Target, nucleoside triphosphate pyrophosphatase from Pleomorphochaeta sp.: MKNIILASNSKARLKLLKDNGFNVQVKATNIEEISDEKEPGKLVEDLANQKLQACLSTLDKPINSIVLAADTMLFYKNELIGKAKDKKEAYQTLKKLSNNQHQIYSSYAIYLPDNTLKSGYESVDVYFKNLSDLTIMHYLDNNEWIGAAGSYRIQGEGRSLVKQINGDFNVAVGLPLMSISDLIKLT

Starting design, a 63-residue minibinder: SETEEEELDRDWVKLLERLAELIIKYEKGTLTEEDKEEYIAYKKGLDGIPLEELKEVMEKYKN

The site spans two helical stretches of the target, K87 to K96 and D133 to D141, and a loop carrying Y76, K77 and E79. Below, residues numbered 76 or higher belong to the target, and all others to the binder. The binder's first helix lies mainly against Y91, Q92 and K95, while its second helix and the following loop reach L134 and K87. None of these binders has been made or assayed, so all structures and binding effects are predictions.

## Trial 1: positions 12, 44 and 45

W12->F, K44->R and G45->A together give a poorer predicted binder. F12 rests against K88 and Y91 as tryptophan did, R44 forms a salt bridge with D141, and A45 meets M137 but loses glycine's backbone hydrogen bond to K87. The smaller ring at 12 may cover its patch less well, though the mutations cannot be separated. The starting design remains the current lead.

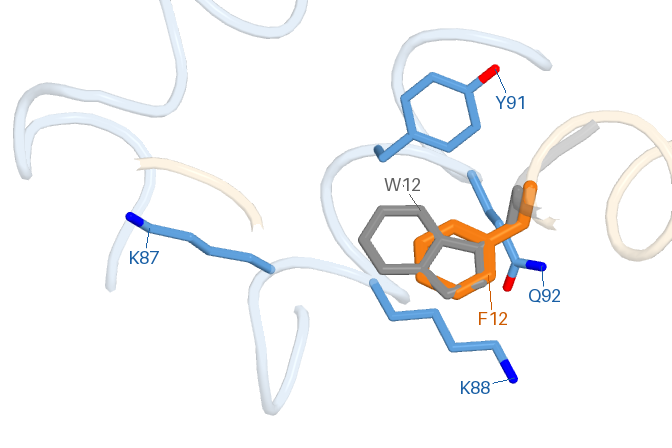
W12->F beside target K88 and Y91, with the old side chain in gray, the new one in orange and target residues in blue. Here and below, any dashes link polar atoms that lie close in one sampled model; only those that persist from model to model count as bonds in the text.

## Trial 2: positions 8 and 9

With L8->Q and D9->Y, the design is predicted to bind more weakly. L8 lies against Q92, K95 and K96, whose long side chains offer nonpolar surface below their polar tips. Q8 touches only Q92, and Y9 gives up aspartate's hydrogen bond to that residue. Either loss could explain the result, and both mutations are dropped.

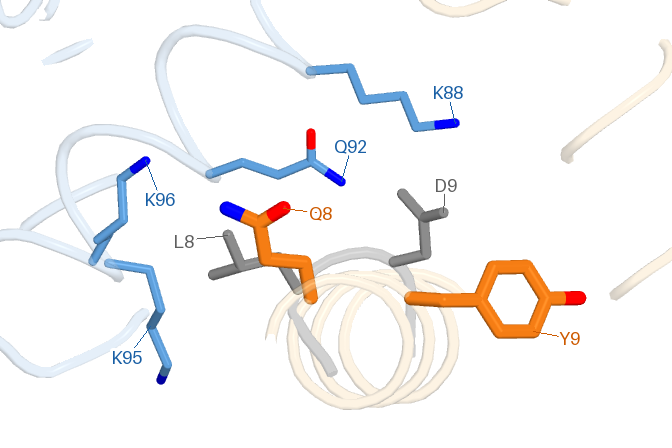
L8->Q and D9->Y near target Q92, K95 and K96.

## Trial 3: positions 11 and 48

D11->E with G48->D yields a better predicted binder. In the first helix, D11 touches Y91 and K95 without forming an ion pair. The longer glutamate makes a salt bridge with K95, although it also approaches the like-charged D133. Loop residue 48 has no lasting contact before or after, while elsewhere E37 meets L134 and Y61 hydrogen bonds to K88. The salt bridge is a plausible contributor, and both mutations enter the current lead.

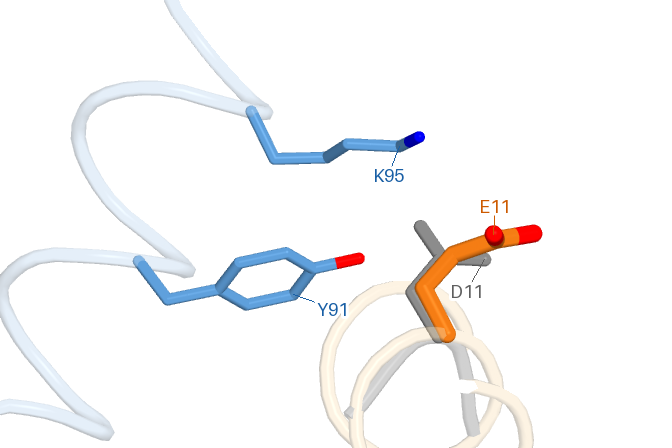
D11->E with target Y91 and K95.

## Trial 4: positions 37 and 38

The pair E37->D and E38->S is predicted to bind more weakly. Shortening residue 37, in the second helix, trades contact with L134 for a hydrogen bond to H138, and residue 38 only grazes L134 either way. Aspartate and serine both favor helices less than glutamate does, which may add to the cost. Neither is kept.

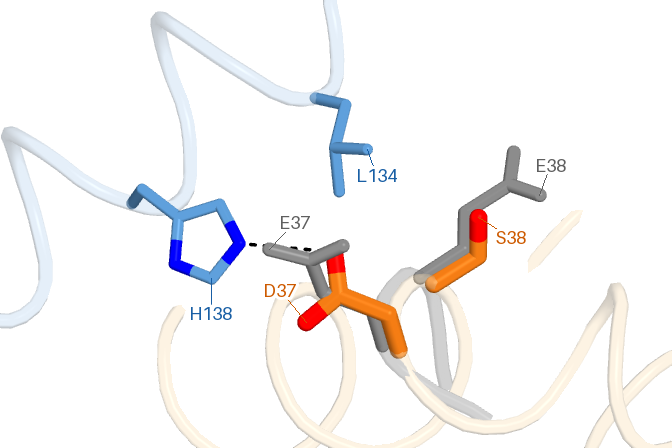
E37->D and E38->S near target L134 and H138.

## Trial 5: positions 15 and 49

After L15->V and I49->V, the design is predicted to bind more tightly. V15 keeps leucine's contacts with Y91 and M137 but no longer reaches D133, and loop residue 49 stays clear of the target. Nearby, L46 now meets M137, and both K44 and D48 gain hydrogen bonds to K87. The smaller side chains may let the binder settle differently, and the gain comes despite losing the D9–K88 and E11–K95 salt bridges. This becomes the current lead.

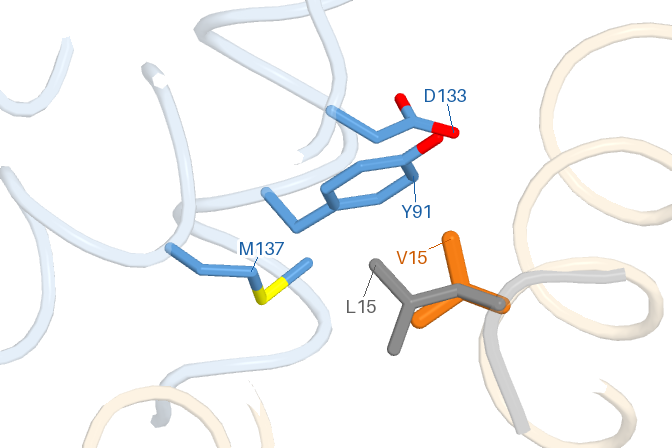
L15->V among target Y91, D133 and M137.

## Trial 6: positions 8 and 44

Combining L8->Q with K44->E makes a far poorer predicted binder. No reliable binding arrangement emerges, so only the old contacts offer clues. Glutamine removes the nonpolar side chain beside K95 and K96, and glutamate puts a negative charge where K44 lay against D141, probably causing repulsion. The current lead stands.

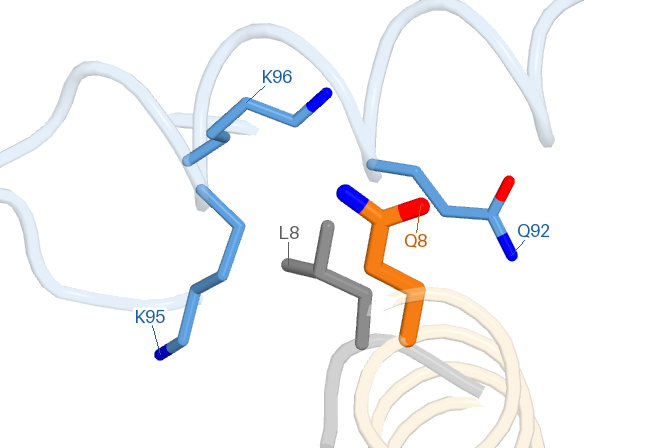
L8->Q with target Q92, K95 and K96.

## Trial 7: positions 8, 48 and 63

The variant carrying L8->M, D48->N and N63->D is a poorer predicted binder. M8 preserves leucine's contacts, and the terminal residue 63 stays off the target. N48, however, loses both the contact with K87 and the hydrogen bond to its backbone. That is the most visible cost, though it is not isolated, and the variant is set aside.

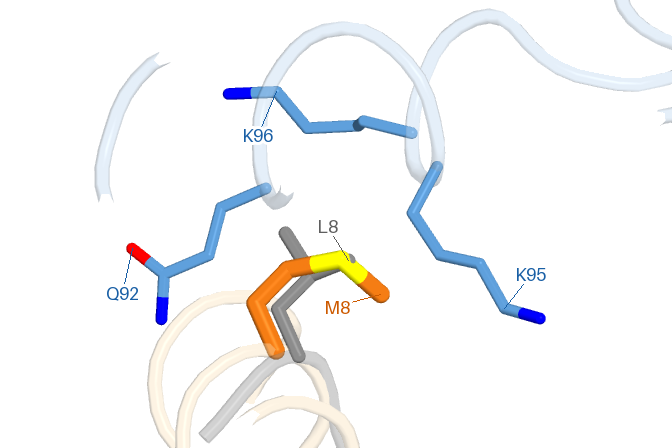
L8->M against target Q92, K95 and K96.

## Trial 8: positions 9, 15 and 41

D9->S, V15->K and A41->E produce a design predicted to bind much more weakly. Its placement on the target is uncertain. In the current lead, V15 sits against Y91 and M137, and A41 against H138. Charges in these places may be costly to shield from water, and serine may miss the hydrogen bond from D9 to Q92. All are discarded.

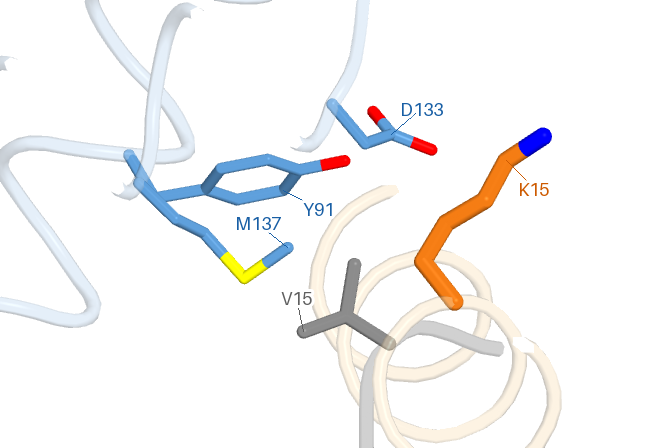
V15->K near target Y91, D133 and M137.

## Trial 9: positions 11 and 44

A much poorer predicted binder results from E11->D and K44->I. D11 touches Y91 and K95, and I44 retains lysine's backbone hydrogen bond to K87 and its contact with D141. The losses lie elsewhere: V15 leaves M137, and D47 and D48 lose their salt bridge and hydrogen bond to K87. Removing the positive charge beside D141 may contribute to this shift. The current lead keeps E11 and K44.

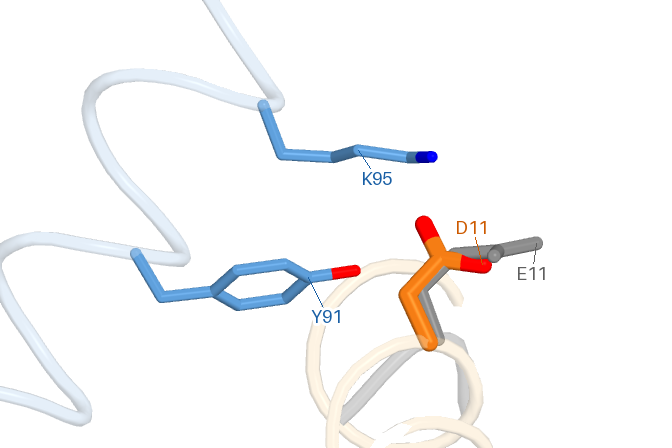
E11->D beside target Y91 and K95.

## Trial 10: positions 4 and 44

With E4->A and K44->R, the binder is predicted to bind far more weakly. The complex cannot be modelled with confidence. In the current lead, E4 hydrogen bonds to Y76, pairs with K77 and touches K96; alanine has neither the charge nor the reach for this role. Arginine preserves the charge near D141, so E4->A seems the likelier cause. Neither mutation is adopted.

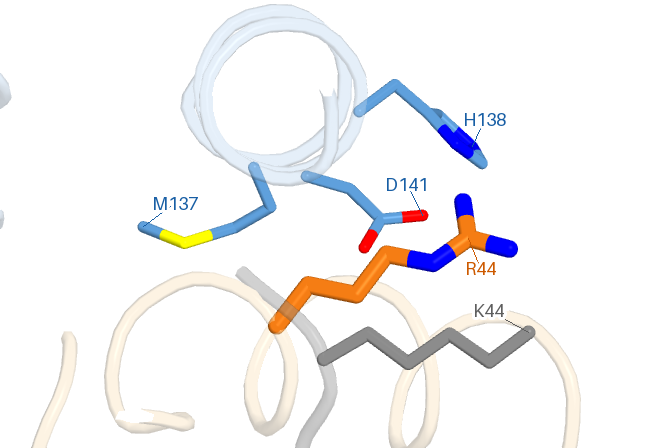
K44->R near target M137, H138 and D141, with the variant laid onto the earlier design's pose.

## Trial 11: positions 8, 47 and 48

L8->F, D47->S and D48->L make a much poorer predicted binder. Again, no dependable docked structure appears. The loop loses both acids that engage K87, D47 through a salt bridge and D48 through a hydrogen bond. A rigid ring may also fit poorly between Q92, K95 and K96. The current lead is unchanged.

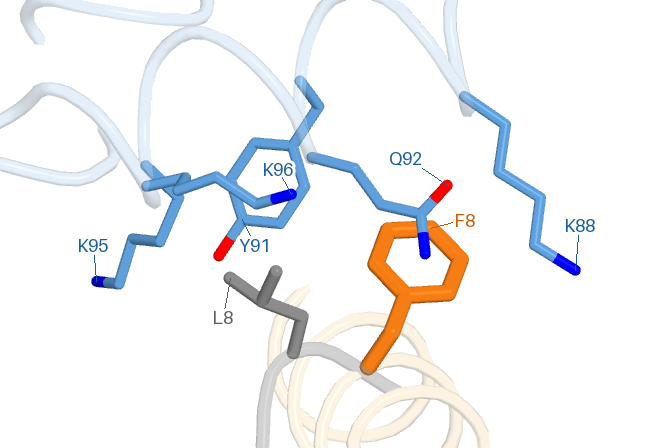
L8->F near target Y91, Q92, K95 and K96.

## Trial 12: positions 7, 41 and 45

The set E7->Y, A41->I and G45->V is predicted to bind more tightly. A41 reached only H138, whereas I41 covers M137, H138 and D141. G45 merely skimmed K87, M137, L140 and D141; V45 sits firmly against them and makes a backbone hydrogen bond to K87. Y7 only brushes K95, and E11 regains its salt bridge there.

The branched nonpolar side chains appear to fill vacant space along the second helix, outweighing the loss of hydrogen bonds from K44 and D48 to K87. All three mutations join the current lead.

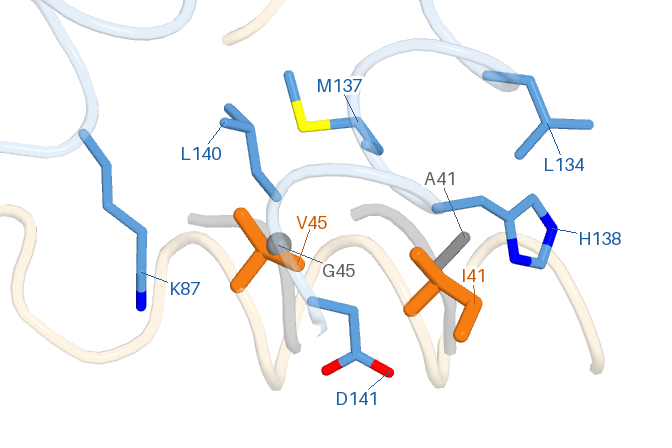
G45->V and A41->I against target K87, M137, H138, L140 and D141.

## Trial 13: positions 44 and 57

K44->R with V57->G leaves predicted binding about the same. Arginine keeps lysine's salt bridge with D141, and residue 57, in the third helix, stays away from the target. Either positive side chain seems acceptable at 44, which supports suspecting E4->A in trial 10, although the background differs. The current lead is retained.

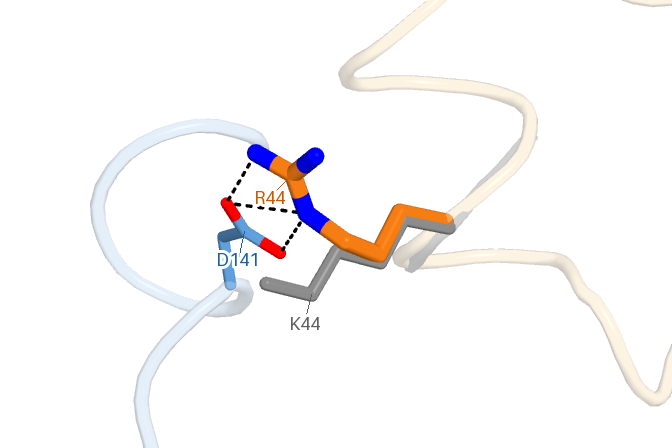
K44->R beside target D141.

## Trial 14: positions 11 and 38

E11->Q and E38->K give a comparable predicted binder. Q11 still lies against Y91 and K95, losing the salt bridge and a backbone hydrogen bond but also the like-charge encounter with D133. These effects may cancel. K38 touches L134 as glutamate did, suggesting that its charge matters little. Neither mutation is carried forward.

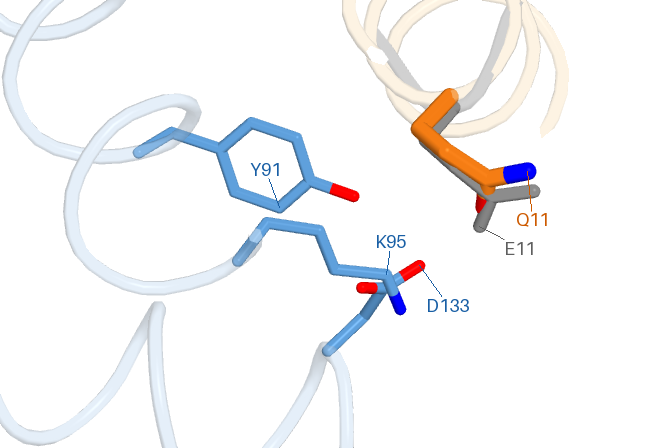
E11->Q among target Y91, K95 and D133.

## Trial 15: positions 11 and 42

The design with E11->F and Y42->F is predicted to bind far more weakly. It finds no convincing position on the target. F11 brings a bulky ring to the spot where glutamate pairs with K95, and F42 removes the hydroxyl from a ring that rests on M137. The first is the more drastic change, but either could be responsible, and both are rejected.

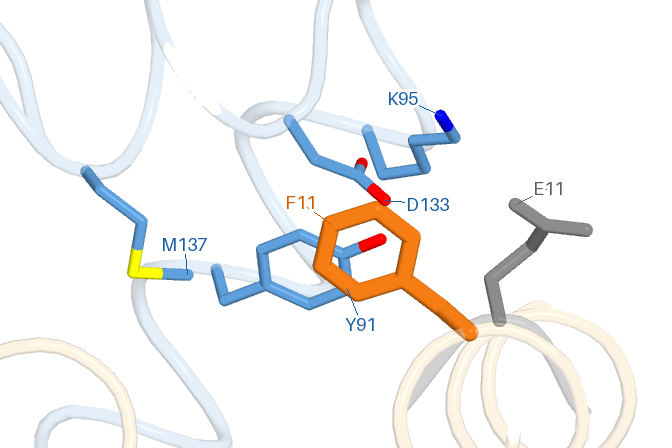
E11->F near target Y91, K95 and D133, with the variant superposed on the earlier design's pose.

## Trial 16: positions 8 and 46

L8->I plus L46->F is a poorer predicted binder. I8 touches the same residues as leucine but lacks its backbone hydrogen bond to Q92, and D9 loses its bond to Q92 too. F46 adds K87 to the existing M137 contact. Branching close to the backbone at 8 may unsettle the first helix, as E11 also leaves Y91. Both leucines stay.

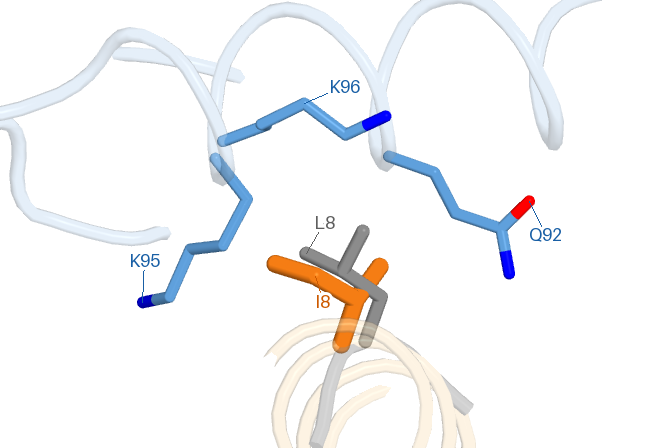
L8->I with target Q92, K95 and K96.

## Trial 17: positions 41, 42 and 45

Together, I41->H, Y42->S and V45->Y yield a far poorer predicted binder. H41 hydrogen bonds to H138 and D141 but leaves M137, as do S42 and the unchanged L46. Y45 touches M137 and bonds to its backbone, yet loses K87, L140 and D141. The new hydrogen bonds apparently cannot replace close nonpolar contact, and the current lead holds.

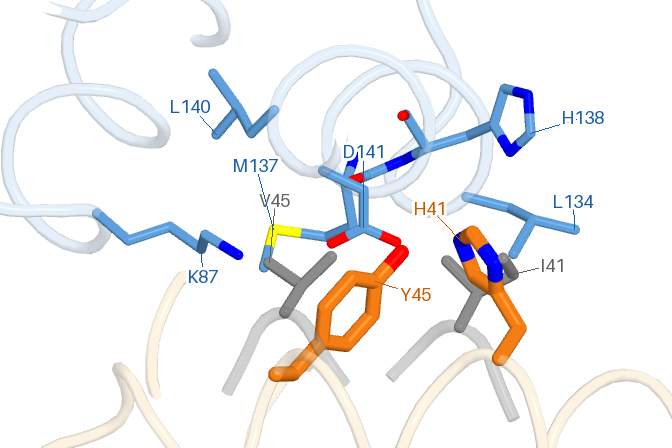
V45->Y and I41->H near target K87, M137, H138, L140 and D141.

## Trial 18: positions 1 and 35

With S1->H and D35->E, predicted binding is essentially unchanged. Neither the terminal residue nor position 35 in the second helix engages the target before or after, which fits the outcome. Neither mutation is kept.

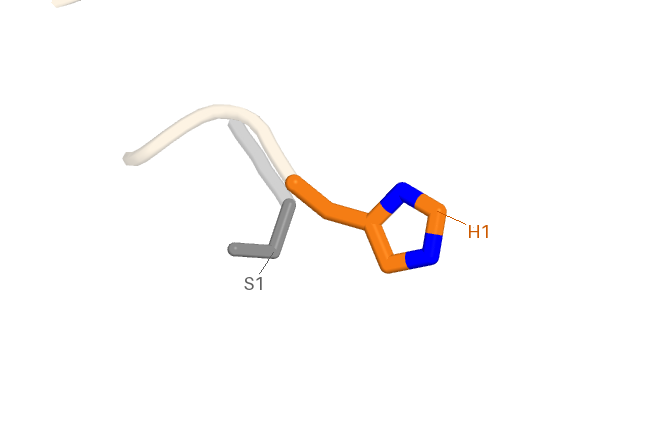
S1->H, with no target residue close enough to be drawn.

## What the target favors

The best design is the lead from trial 12, a far better predicted binder than the start. It carries E7->Y, D11->E, L15->V, A41->I, G45->V, G48->D and I49->V.

Final design: SETEEEYLDREWVKVLERLAELIIKYEKGTLTEEDKEEYIIYKKVLDDVPLEELKEVMEKYKN

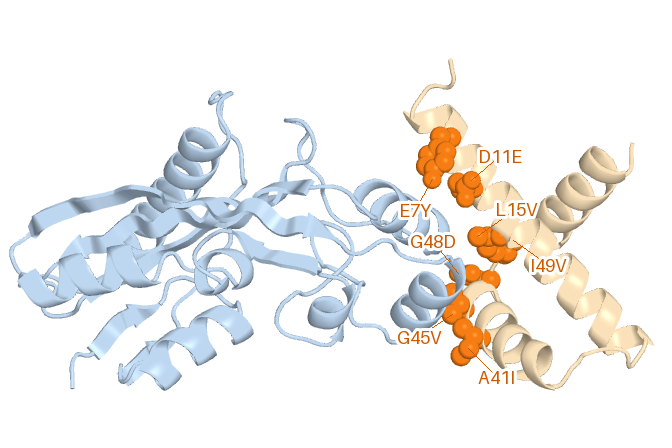
The final complex, with the target in pale blue, the binder in pale orange and side chains that differ from the start as orange spheres.

Because mutations were always made in groups, preferences at single positions are inferences. The predictions favor nonpolar cover around target M137: valine at binder positions 15 and 45 and isoleucine at 41, supported by Y42 and L46. Along the first helix, they favor leucine at 8 against Q92, K95 and K96, and W12 against K88 and Y91.

Polar residues border this core. The predictions favor E4 toward the Y76 loop, D9 at Q92, glutamate or glutamine at 11 beside K95, and lysine or arginine at 44 opposite D141. The loop acids near K87 also appear worth keeping.

They disfavor designs with charges at 15 and 41, an acidic or nonpolar residue at 44, aromatic rings at 11 or 45, or replacements for E4, L8 or Y42. Added hydrogen bonds are not expected to compensate for giving up the close fit around M137.